The site on this SUKH-4 family immunity protein from Oceaniferula marina mixes exposed leucines and a methionine with acidic side chains, lysines and open stretches of backbone. A binder has to cover the greasy parts while finding partners for the polar groups that it takes out of water.

Target sequence: MITPSNLLDGYIQRLVEDLPDDLRGLATELSEVVYYPEAVDWGLEAPPDVWAFLCDVGLPKSCPTMIDLDTDAQDLGNYIRIGSTNYGDSVCIEKSRGAVVYLEYEGYHSRHQINTSPLTFLGSICAYDKSALQATREAIRGIDPDAVSEGRWWHAATL

The starting design is an 89-residue minibinder: MSEELLRSIDVKLYPSPDDPDRYVIDRVSLVRVGENEYKVVLGRGKSVIVKSEEDAEEVVDLFAIYADILYDRSFALLRYLAREIEERR

Predicted starting complex, target first:
């Protein structure tokens, strides 16, 4: 059985093992994990194991592709902002569905779903392999089929 | 206290290693924000602080060289380069 902690540990180990010798120090930044112990207070419409994982396992600070997570989550009402894209979009957890979404910076902060839950978001991150994008897309489809539909973040990230 | 843009370059980031014609252009900017305080800004609002203009220019140059290797986690690369240059000096 593969747990969220085992998925994350295996993913980080693979990233670190694949670093070129002249970038070996980057292992520090790639190994960073963000924990959200306050998730129990966010009012998420999500199962209790989602709160436990956000507190106890966390999420990688650097996520494929071009997403970075922040230690300081921000409550925006219907959304908890946990990070951003390189394009200025807010990466959030949506309270009413527990979905991971981004709020598009250049489009009236329109809502775009990334994953149906934070658990499938972690699973998708951990499945990502830039050397095998077709296999990555199929792995993510097995985890969260809606996440790889045309127009979704994971579809674009695996083209 | 006003910020001064010193340099701006566009870096090609290739999401798919199998398709060299498909890329995203991201802007890397060098901004002076005070005496001995420089920002290297990636895209919209992701930045690191560097203490000297020479070191900040080196971070920009190294980022442009290495971005092909870690295009999918470009801010982690930027943070690493800034840290390594500060630790070297």
């Amino acid at each position: 059985m593969i747990t969220p902690s085992n998925l994350l540990d295996g993913y980080i180990q693979r990233l670190v093992e694949d670093l070129p010798d002249d970038l070996r120090g980057l292992a520090t930044e790639l190994s960073e994990v963000v924990y959200y112990p306050e998730a129990v207070d966010w009012g998420l419409e999500a199962p209790p194991d989602v709160w436990a994982f956000l507190c106890d396992v966390g999420l990688p600070k650097s996520c494929p592709t071009m997403i970075d997570l922040d230690t300081d989550a921000q409550d925006l009402g219907n959304y908890i902002r946990i990070g951003s894209t390189n394009y200025g979009d807010s990466v959030c957890i949506e309270k009413s569905r527990g979905a991971v979404v981004y709020l598009e910076y250049e489009g009236y902060h329109s809502r775009h779903q990334i994953n149906t839950s934070p658990l499938t978001f972690l699973g998708s991150i951990c499945a990502y392999d830039k050397s095998a994008l077709q296999a990555t897309r199929e792995a993510i489809r097995g985890i969260d089929p809606d996440a790889v539909s045309e127009g979704r973040w994971w579809h674009a990230a695996t083209l | 206290m006003s910020e001064e843009l010193l340099r701006s370059i566009d870096v090609k980031l290739y999401p798919s290693p199998d398709d060299p014609d498909r890329y995203v252009i991201d802007r890397v900017s060098l901004v002076r924000v005070g005496e001995n305080e420089y920002k290297v800004v990636l895209g919209r609002g992701k930045s690191v602080i560097v203490k000297s203009e020479e070191d900040a220019e080196e971070v920009v140059d190294l980022f442009a060289i290495y971005a092909d290797i870690l295009y999918d986690r470009s801010f982690a690369l930027l943070r690493y380069l800034a840290r390594e240059i500060e630790e070297r000096r």

All structures and outcomes here are computed, and none has been checked by experiment. Each candidate carries a set of binder mutations and is compared with the working design, the best up to that point.

The first candidate is Arg44→Thr/Lys46→Ile/Phe75→Leu. The binder's Arg44 pairs with target Glu106 and lies against Tyr87 and Tyr105. Its Lys46 forms a salt bridge with target Asp68, which Phe75 also touches, and hydrogen-bonds to Met66, Ser84 and Asn86. Predicted affinity falls sharply. Thr44 keeps a backbone bond to target Asn86 and Leu75 finds nearby contacts, but both salt bridges are gone, probably leaving the target's acids poorly compensated.

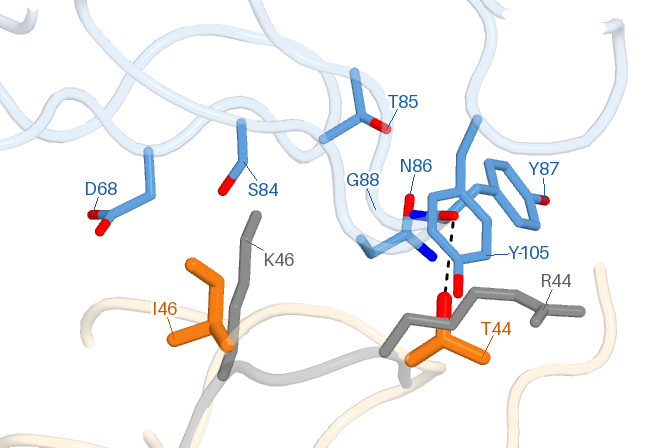
Lys46→Ile and Arg44→Thr near target Asp68, Asn86 and Tyr87, with old side chains gray, new ones orange and target residues blue. The close-ups each come from a single predicted structure, whose polar contacts are dashed; a bond that most other predictions lack is treated as absent in the text.

Next comes Pro17→Asp/Asp26→Val. The binder's loop residue Pro17 grazes target Lys130, while Asp26, on a strand, hydrogen-bonds to target Asn86. This candidate scores above the start and becomes the working design. Val26 rests against target Met66, and Asp17 still only brushes Lys130. A new hydrophobic contact or an acid near the lysine could explain the gain, but the two are not tested separately.

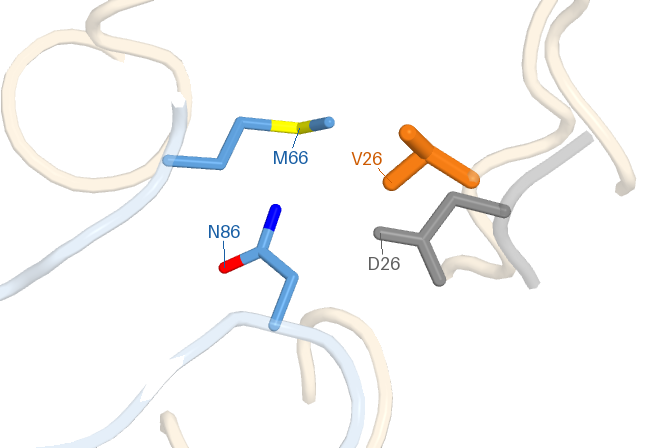
Asp26→Val beside target Met66 and Asn86.

In Tyr71→Arg/Arg83→Met, the loop tyrosine starts out against target Thr65, Met66 and Lys130. Arg83, on the binder's second helix, pairs with target Glu29 and bonds to the backbone of Gly25. The pair is predicted to be very harmful and is dropped. Arg71 makes little contact, Met83 touches Glu29 without balancing its charge, and binder Asp72 loses its backbone bond to target Met66. A positive charge near Lys130 may add to the cost.

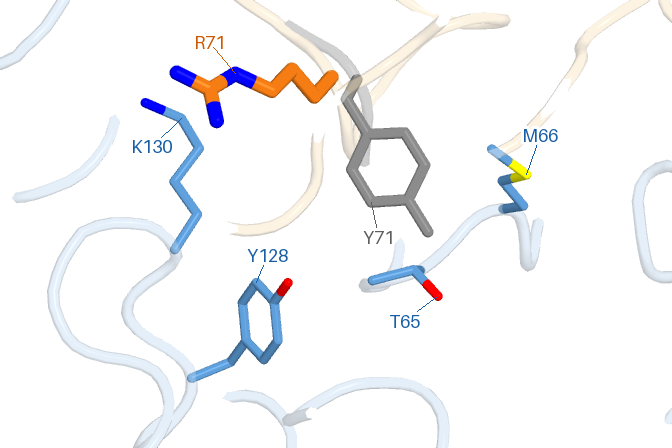
Tyr71→Arg with target Thr65, Met66, Tyr128 and Lys130.

Lys46→Tyr/Asp68→Ala replaces the lysine that bridges to target Asp68, along with the binder's own Asp68, which lies at the fringe of target Lys130. The result ranks far worse. Tyr46 leans on the target's aspartate without the lysine's salt bridge or hydrogen bonds, and Ala68 has no lasting contact. Since the binder's aspartate did little at the interface, the lysine is the likelier loss.

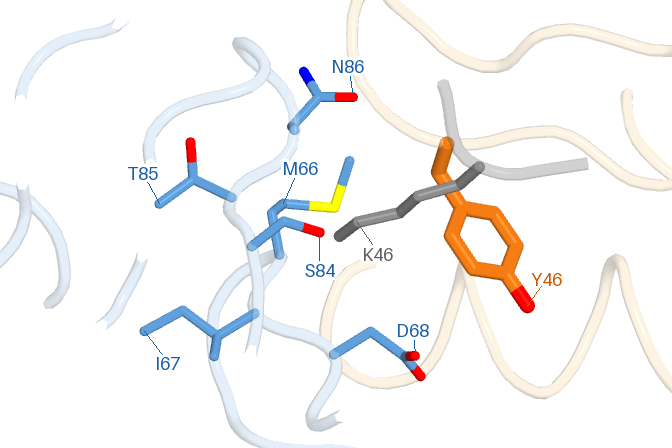
Lys46→Tyr among target Met66, Asp68, Ser84 and Asn86.

Ser74→Arg/Glu84→Arg alters the second helix, where binder Ser74 lightly meets target Met66 and Asn86, and Glu84 has no consistent partner. The candidate scores far below the working design. Arg74 contacts Met66 and Arg84 reaches the backbone of target Asp22, yet binder Val26, Leu42 and Arg44 lose contacts with Met66 or Asn86. A long side chain at position 74 may crowd that region.

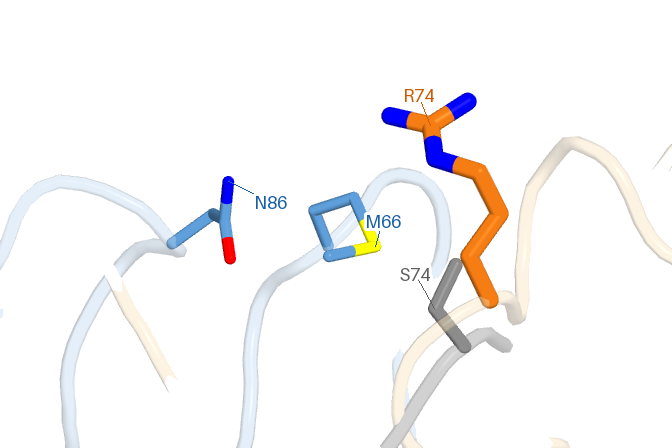
Ser74→Arg next to target Met66 and Asn86.

Lys46→Leu/Leu70→Ile/Tyr71→Phe touches the lysine's polar network around target Asp68, the contact of binder Leu70 with target Leu26, and the tyrosine beside target Lys130. Predicted affinity drops steeply. The complex cannot be modelled with confidence, so there are no new contacts to interpret. Losing the lysine's charge is a plausible cause, although the two conservative loop mutations cannot be excluded.

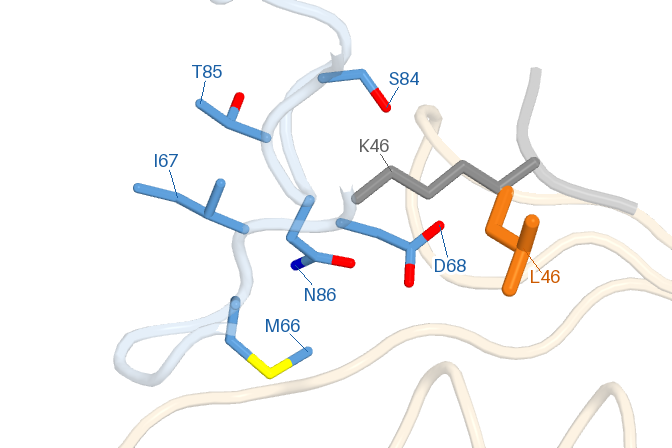
Lys46→Leu with target Met66, Asp68, Ser84 and Asn86.

Arg44→Gln/Arg83→Tyr exchanges the binder arginines that pair with target Glu106 and Glu29. This combination ranks much worse. Gln44 retains the backbone bond to target Asn86 and touches Tyr87, while Tyr83 finds no stable partner. Binder Arg79 picks up Glu29, but that apparently cannot make up for neutral residues at both positions.

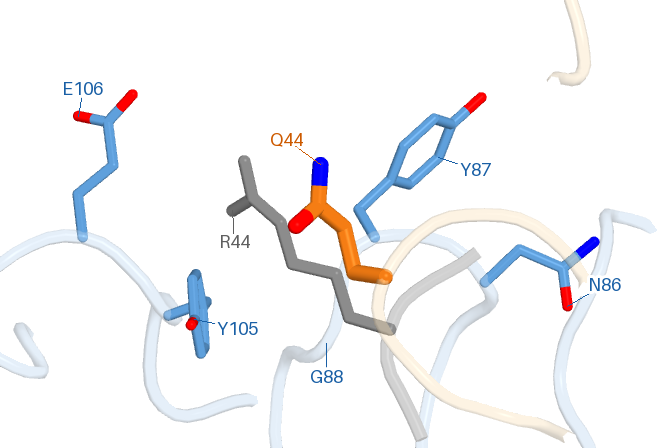
Arg44→Gln near target Asn86, Tyr87, Tyr105 and Glu106.

With Ser16→Asp/Leu70→Arg/Arg73→His, three loop residues change. Binder Ser16 skims target Leu159, Leu70 touches Leu26, and Arg73 lies against Leu15, Leu30 and Ser62 while bonding to Tyr11. Predicted affinity rises, and all three mutations are carried forward. His73 keeps those partners, adds Cys63, and hydrogen-bonds to both the side chain and backbone of Ser62. Arg70 spans target Leu19 and Leu26, despite coming close to the positive Lys130, and Asp16 has no settled contact. A compact polar ring seems to suit this partly greasy pocket, though the credit belongs to the set.

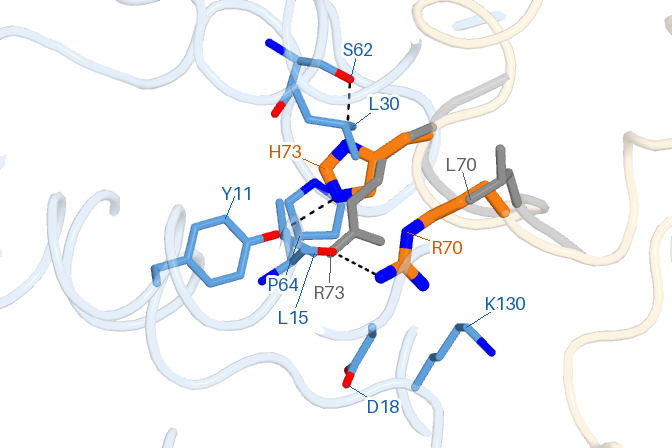
Arg73→His and Leu70→Arg with target Tyr11, Leu15, Leu30, Ser62 and Lys130.

The following candidate is Tyr71→Asp/Glu84→Val. Binder Tyr71 now hydrogen-bonds to target Tyr128 and touches Lys130, while Glu84 still has no regular partner. The pair is predicted to be helpful and enters the working design. Asp71 forms a salt bridge with Lys130, and Val84 stays off the interface. Binder Tyr14 gains a backbone bond to the same lysine, and Asp16 meets target Leu133. Charge complementarity is the likely reason, which would also fit the poor showing of the candidate with arginine at 71.

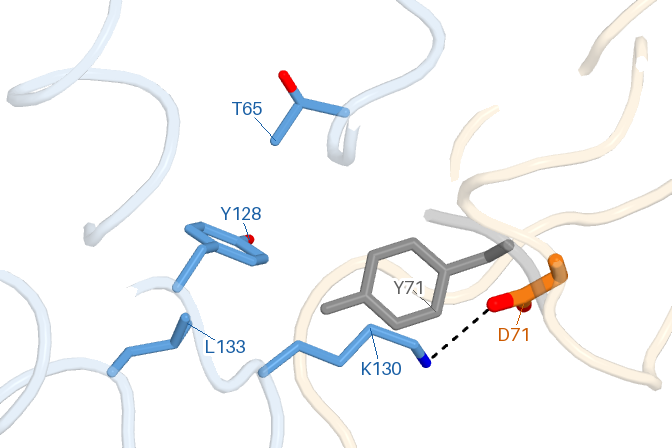
Tyr71→Asp with target Tyr128, Lys130 and Leu133.

Asp17→Pro/Lys46→Leu/Arg70→Leu restores two starting residues and replaces the lysine. In the current model, binder Asp17 holds target Lys130 through a salt bridge and a backbone bond, Lys46 pairs with target Asp70, and Arg70 bonds to the backbone of target Leu15 and Glu17. The candidate scores well below the working design. Pro17 loses touch with the target, and the leucines offer only nonpolar contact, Leu46 with Asp68 and Asn86 and Leu70 with Leu26. Polar anchors vanish at all three positions, and any of them could matter.

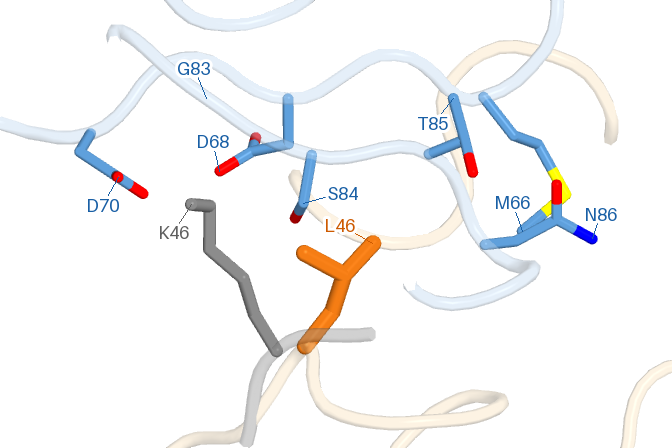
Lys46→Leu among target Asp68, Asp70, Ser84 and Asn86.

In Asp16→Trp/Tyr80→Asp/Arg83→Lys, binder Asp16 begins against target Leu133. Tyr80 covers target Leu23, Gly25, Leu26 and Glu29, and Arg83 engages Gly25, Thr28 and Glu29. The modelled effect is strongly harmful. Trp16 moves to target Thr65 and Ala157, and binder Asp71 loses its bridge to Lys130. Asp80 gives up Leu23 and Glu29, while Lys83 keeps only the salt bridge. Replacing an aromatic cover with an acid, close to leucines and a glutamate, probably contributes.

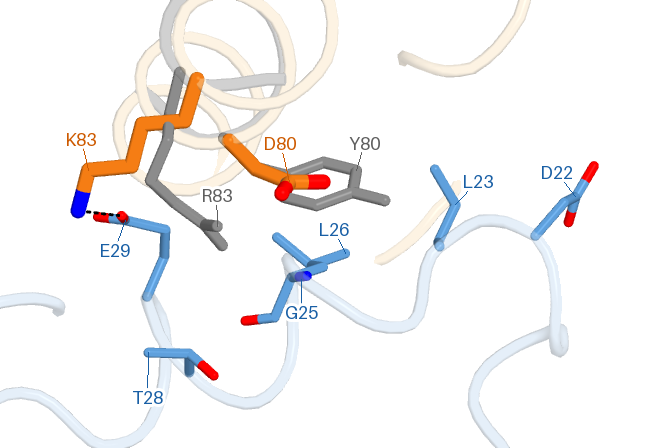
Tyr80→Asp and Arg83→Lys with target Leu23, Gly25, Leu26 and Glu29.

Arg44→Lys/Asp72→Asn makes two chemically modest swaps. Binder Arg44 contacts target Tyr87, Tyr105 and Glu106, and Asp72 sits against Pro64 and Lys130 with a backbone bond to Met66. It ranks worse, though not drastically. Both residues keep their backbone bonds and Lys44 still pairs with Glu106, but Lys44 misses Tyr105 and Asn72 leaves Lys130. Arginine's flat end and the acid near the lysine may each be worth something.

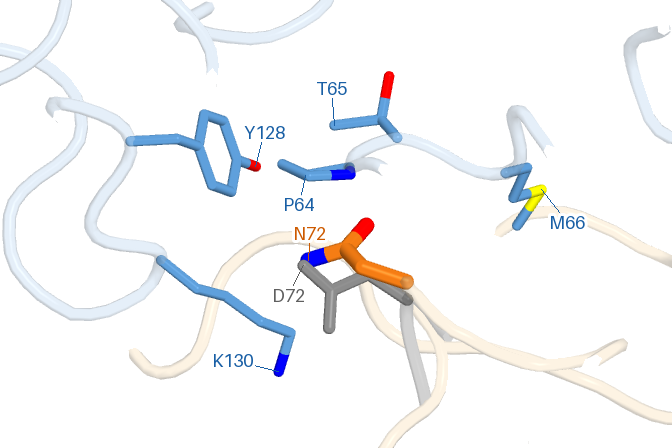
Asp72→Asn beside target Pro64, Thr65, Met66 and Lys130.

Ile69→Met/His73→Phe concerns the binder isoleucine lying on target Pro20 and Leu23, and the histidine bonded to target Ser62. Predicted affinity falls a long way. Met69 only just reaches Leu23. Phe73 keeps Leu15 and Leu30 but cannot hydrogen-bond through its ring, and it loses Ser62, Cys63 and Pro64. This suggests the pocket needs polar atoms as well as bulk, although the looser fit at 69 may share the blame.

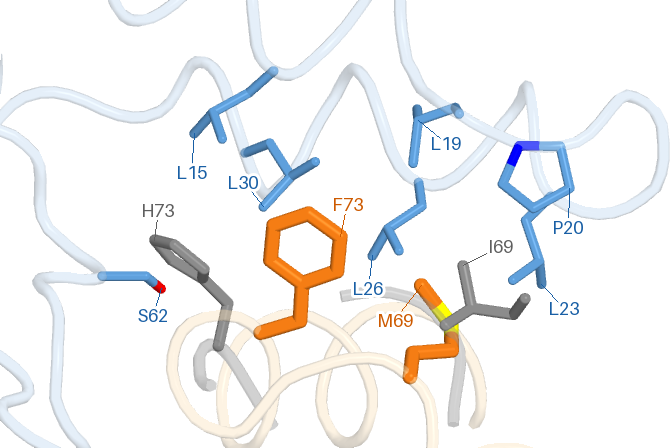
His73→Phe and Ile69→Met with target Leu15, Pro20, Leu23, Leu30 and Ser62.

Arg79→Tyr/Arg83→Asn returns to the second helix. Binder Arg79 pairs with target Asp68 while sitting near the like-charged Lys61, and Arg83 pairs with Glu29. The candidate ranks far worse. Tyr79 rests on Glu29, which Asn83 scarcely reaches. Any relief of repulsion from Lys61 appears to be outweighed by the lost salt bridges.

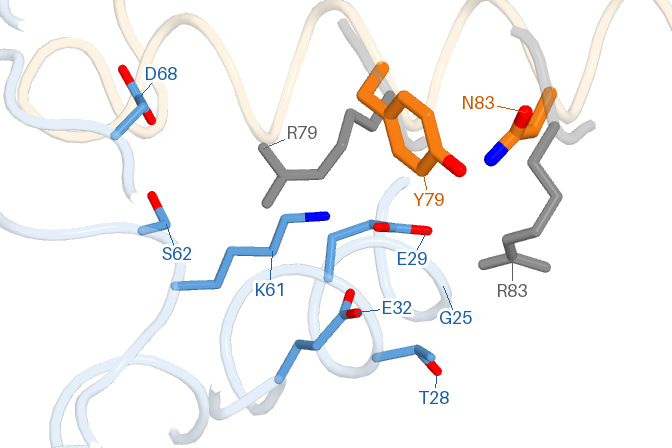
Arg79→Tyr and Arg83→Asn near target Glu29, Lys61 and Asp68.

Asp17→Pro/Arg70→Leu repeats the two reversions with binder Lys46 left in place. Asp17 is the partner of target Lys130, and Arg70 bonds to the backbone of target Leu15 and Glu17. These two are predicted to be very harmful even so. Leu70 contacts target Leu19 and Leu26 without hydrogen bonds, Pro17 disengages, and binder Tyr14 and Asp16 lose their target contacts too. Proline has neither a charge nor a backbone NH, which may loosen that whole loop, but its share cannot be separated from the leucine's.

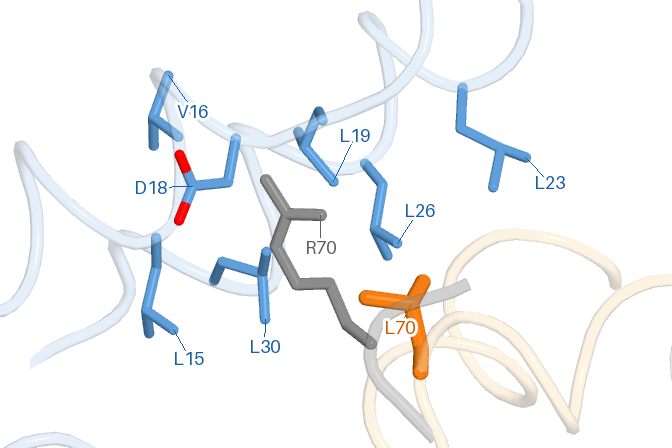
Arg70→Leu with target Leu15, Leu19, Leu23 and Leu26.

Asp17→Pro/Lys46→Leu/Phe75→Arg replaces the binder's partners for target Lys130 and Asp70, together with the ring against target Asp68 and Asn86. It scores far below the working design. Arg75 keeps the ring's neighbours, but Pro17 and Leu46 make no sustained contact. The binder shifts, bringing its Leu13, Pro15 and Val24 onto target Tyr87, possibly because anchors on separate parts of the interface are released together.

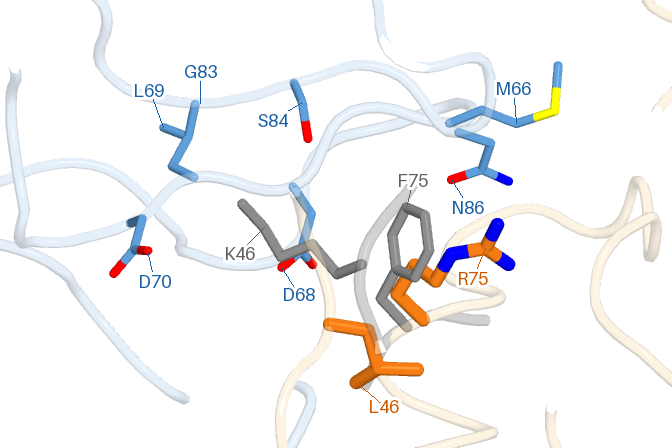
Lys46→Leu and Phe75→Arg near target Asp68, Asp70 and Asn86.

The best design overall carries Ser16→Asp/Pro17→Asp/Asp26→Val/Leu70→Arg/Tyr71→Asp/Arg73→His/Glu84→Val. It ranks far better than the start, and its interface is predicted with confidence.

Final sequence: MSEELLRSIDVKLYPDDDDPDRYVIVRVSLVRVGENEYKVVLGRGKSVIVKSEEDAEEVVDLFAIYADIRDDHSFALLRYLARVIEERR

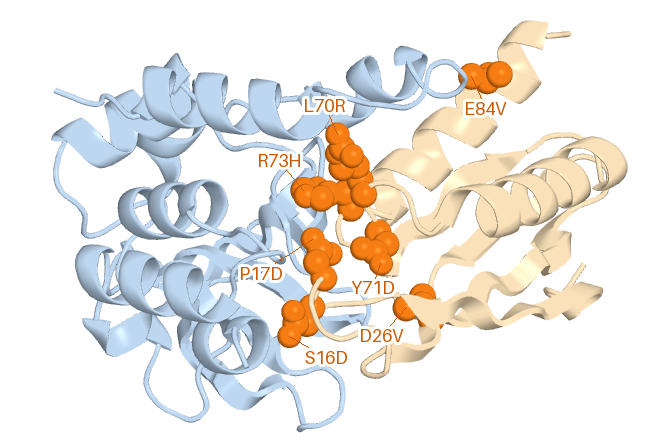
The final complex, with the target pale blue, the binder pale orange and side chains that differ from the start as orange spheres.

For this target, the predictions favor charges matched to each patch, with the caution that every mutation was tried in company. Target Lys130 is best met by acids at binder positions 17, 71 and 72. The target's acids call for Arg44 at Glu106, Lys46 and Arg79 around Asp68 and Asp70, and Arg83 at Glu29. Binder positions 44 and 72 also supply backbone bonds to target Asn86 and Met66.

On the leucine-rich face, the predictions favor binder Ile69 and Tyr80 as hydrophobic cover, Arg70 to reach the target's backbone, and His73 to sit against Leu15 and Leu30 while bonding to Ser62. Binder position 74 appears best kept small. The choices to avoid, on this computed evidence, are uncharged replacements for the basic anchors, a return to proline at 17 with leucine at 70, arginine at 71, an acid at 80, and a purely nonpolar ring at 73.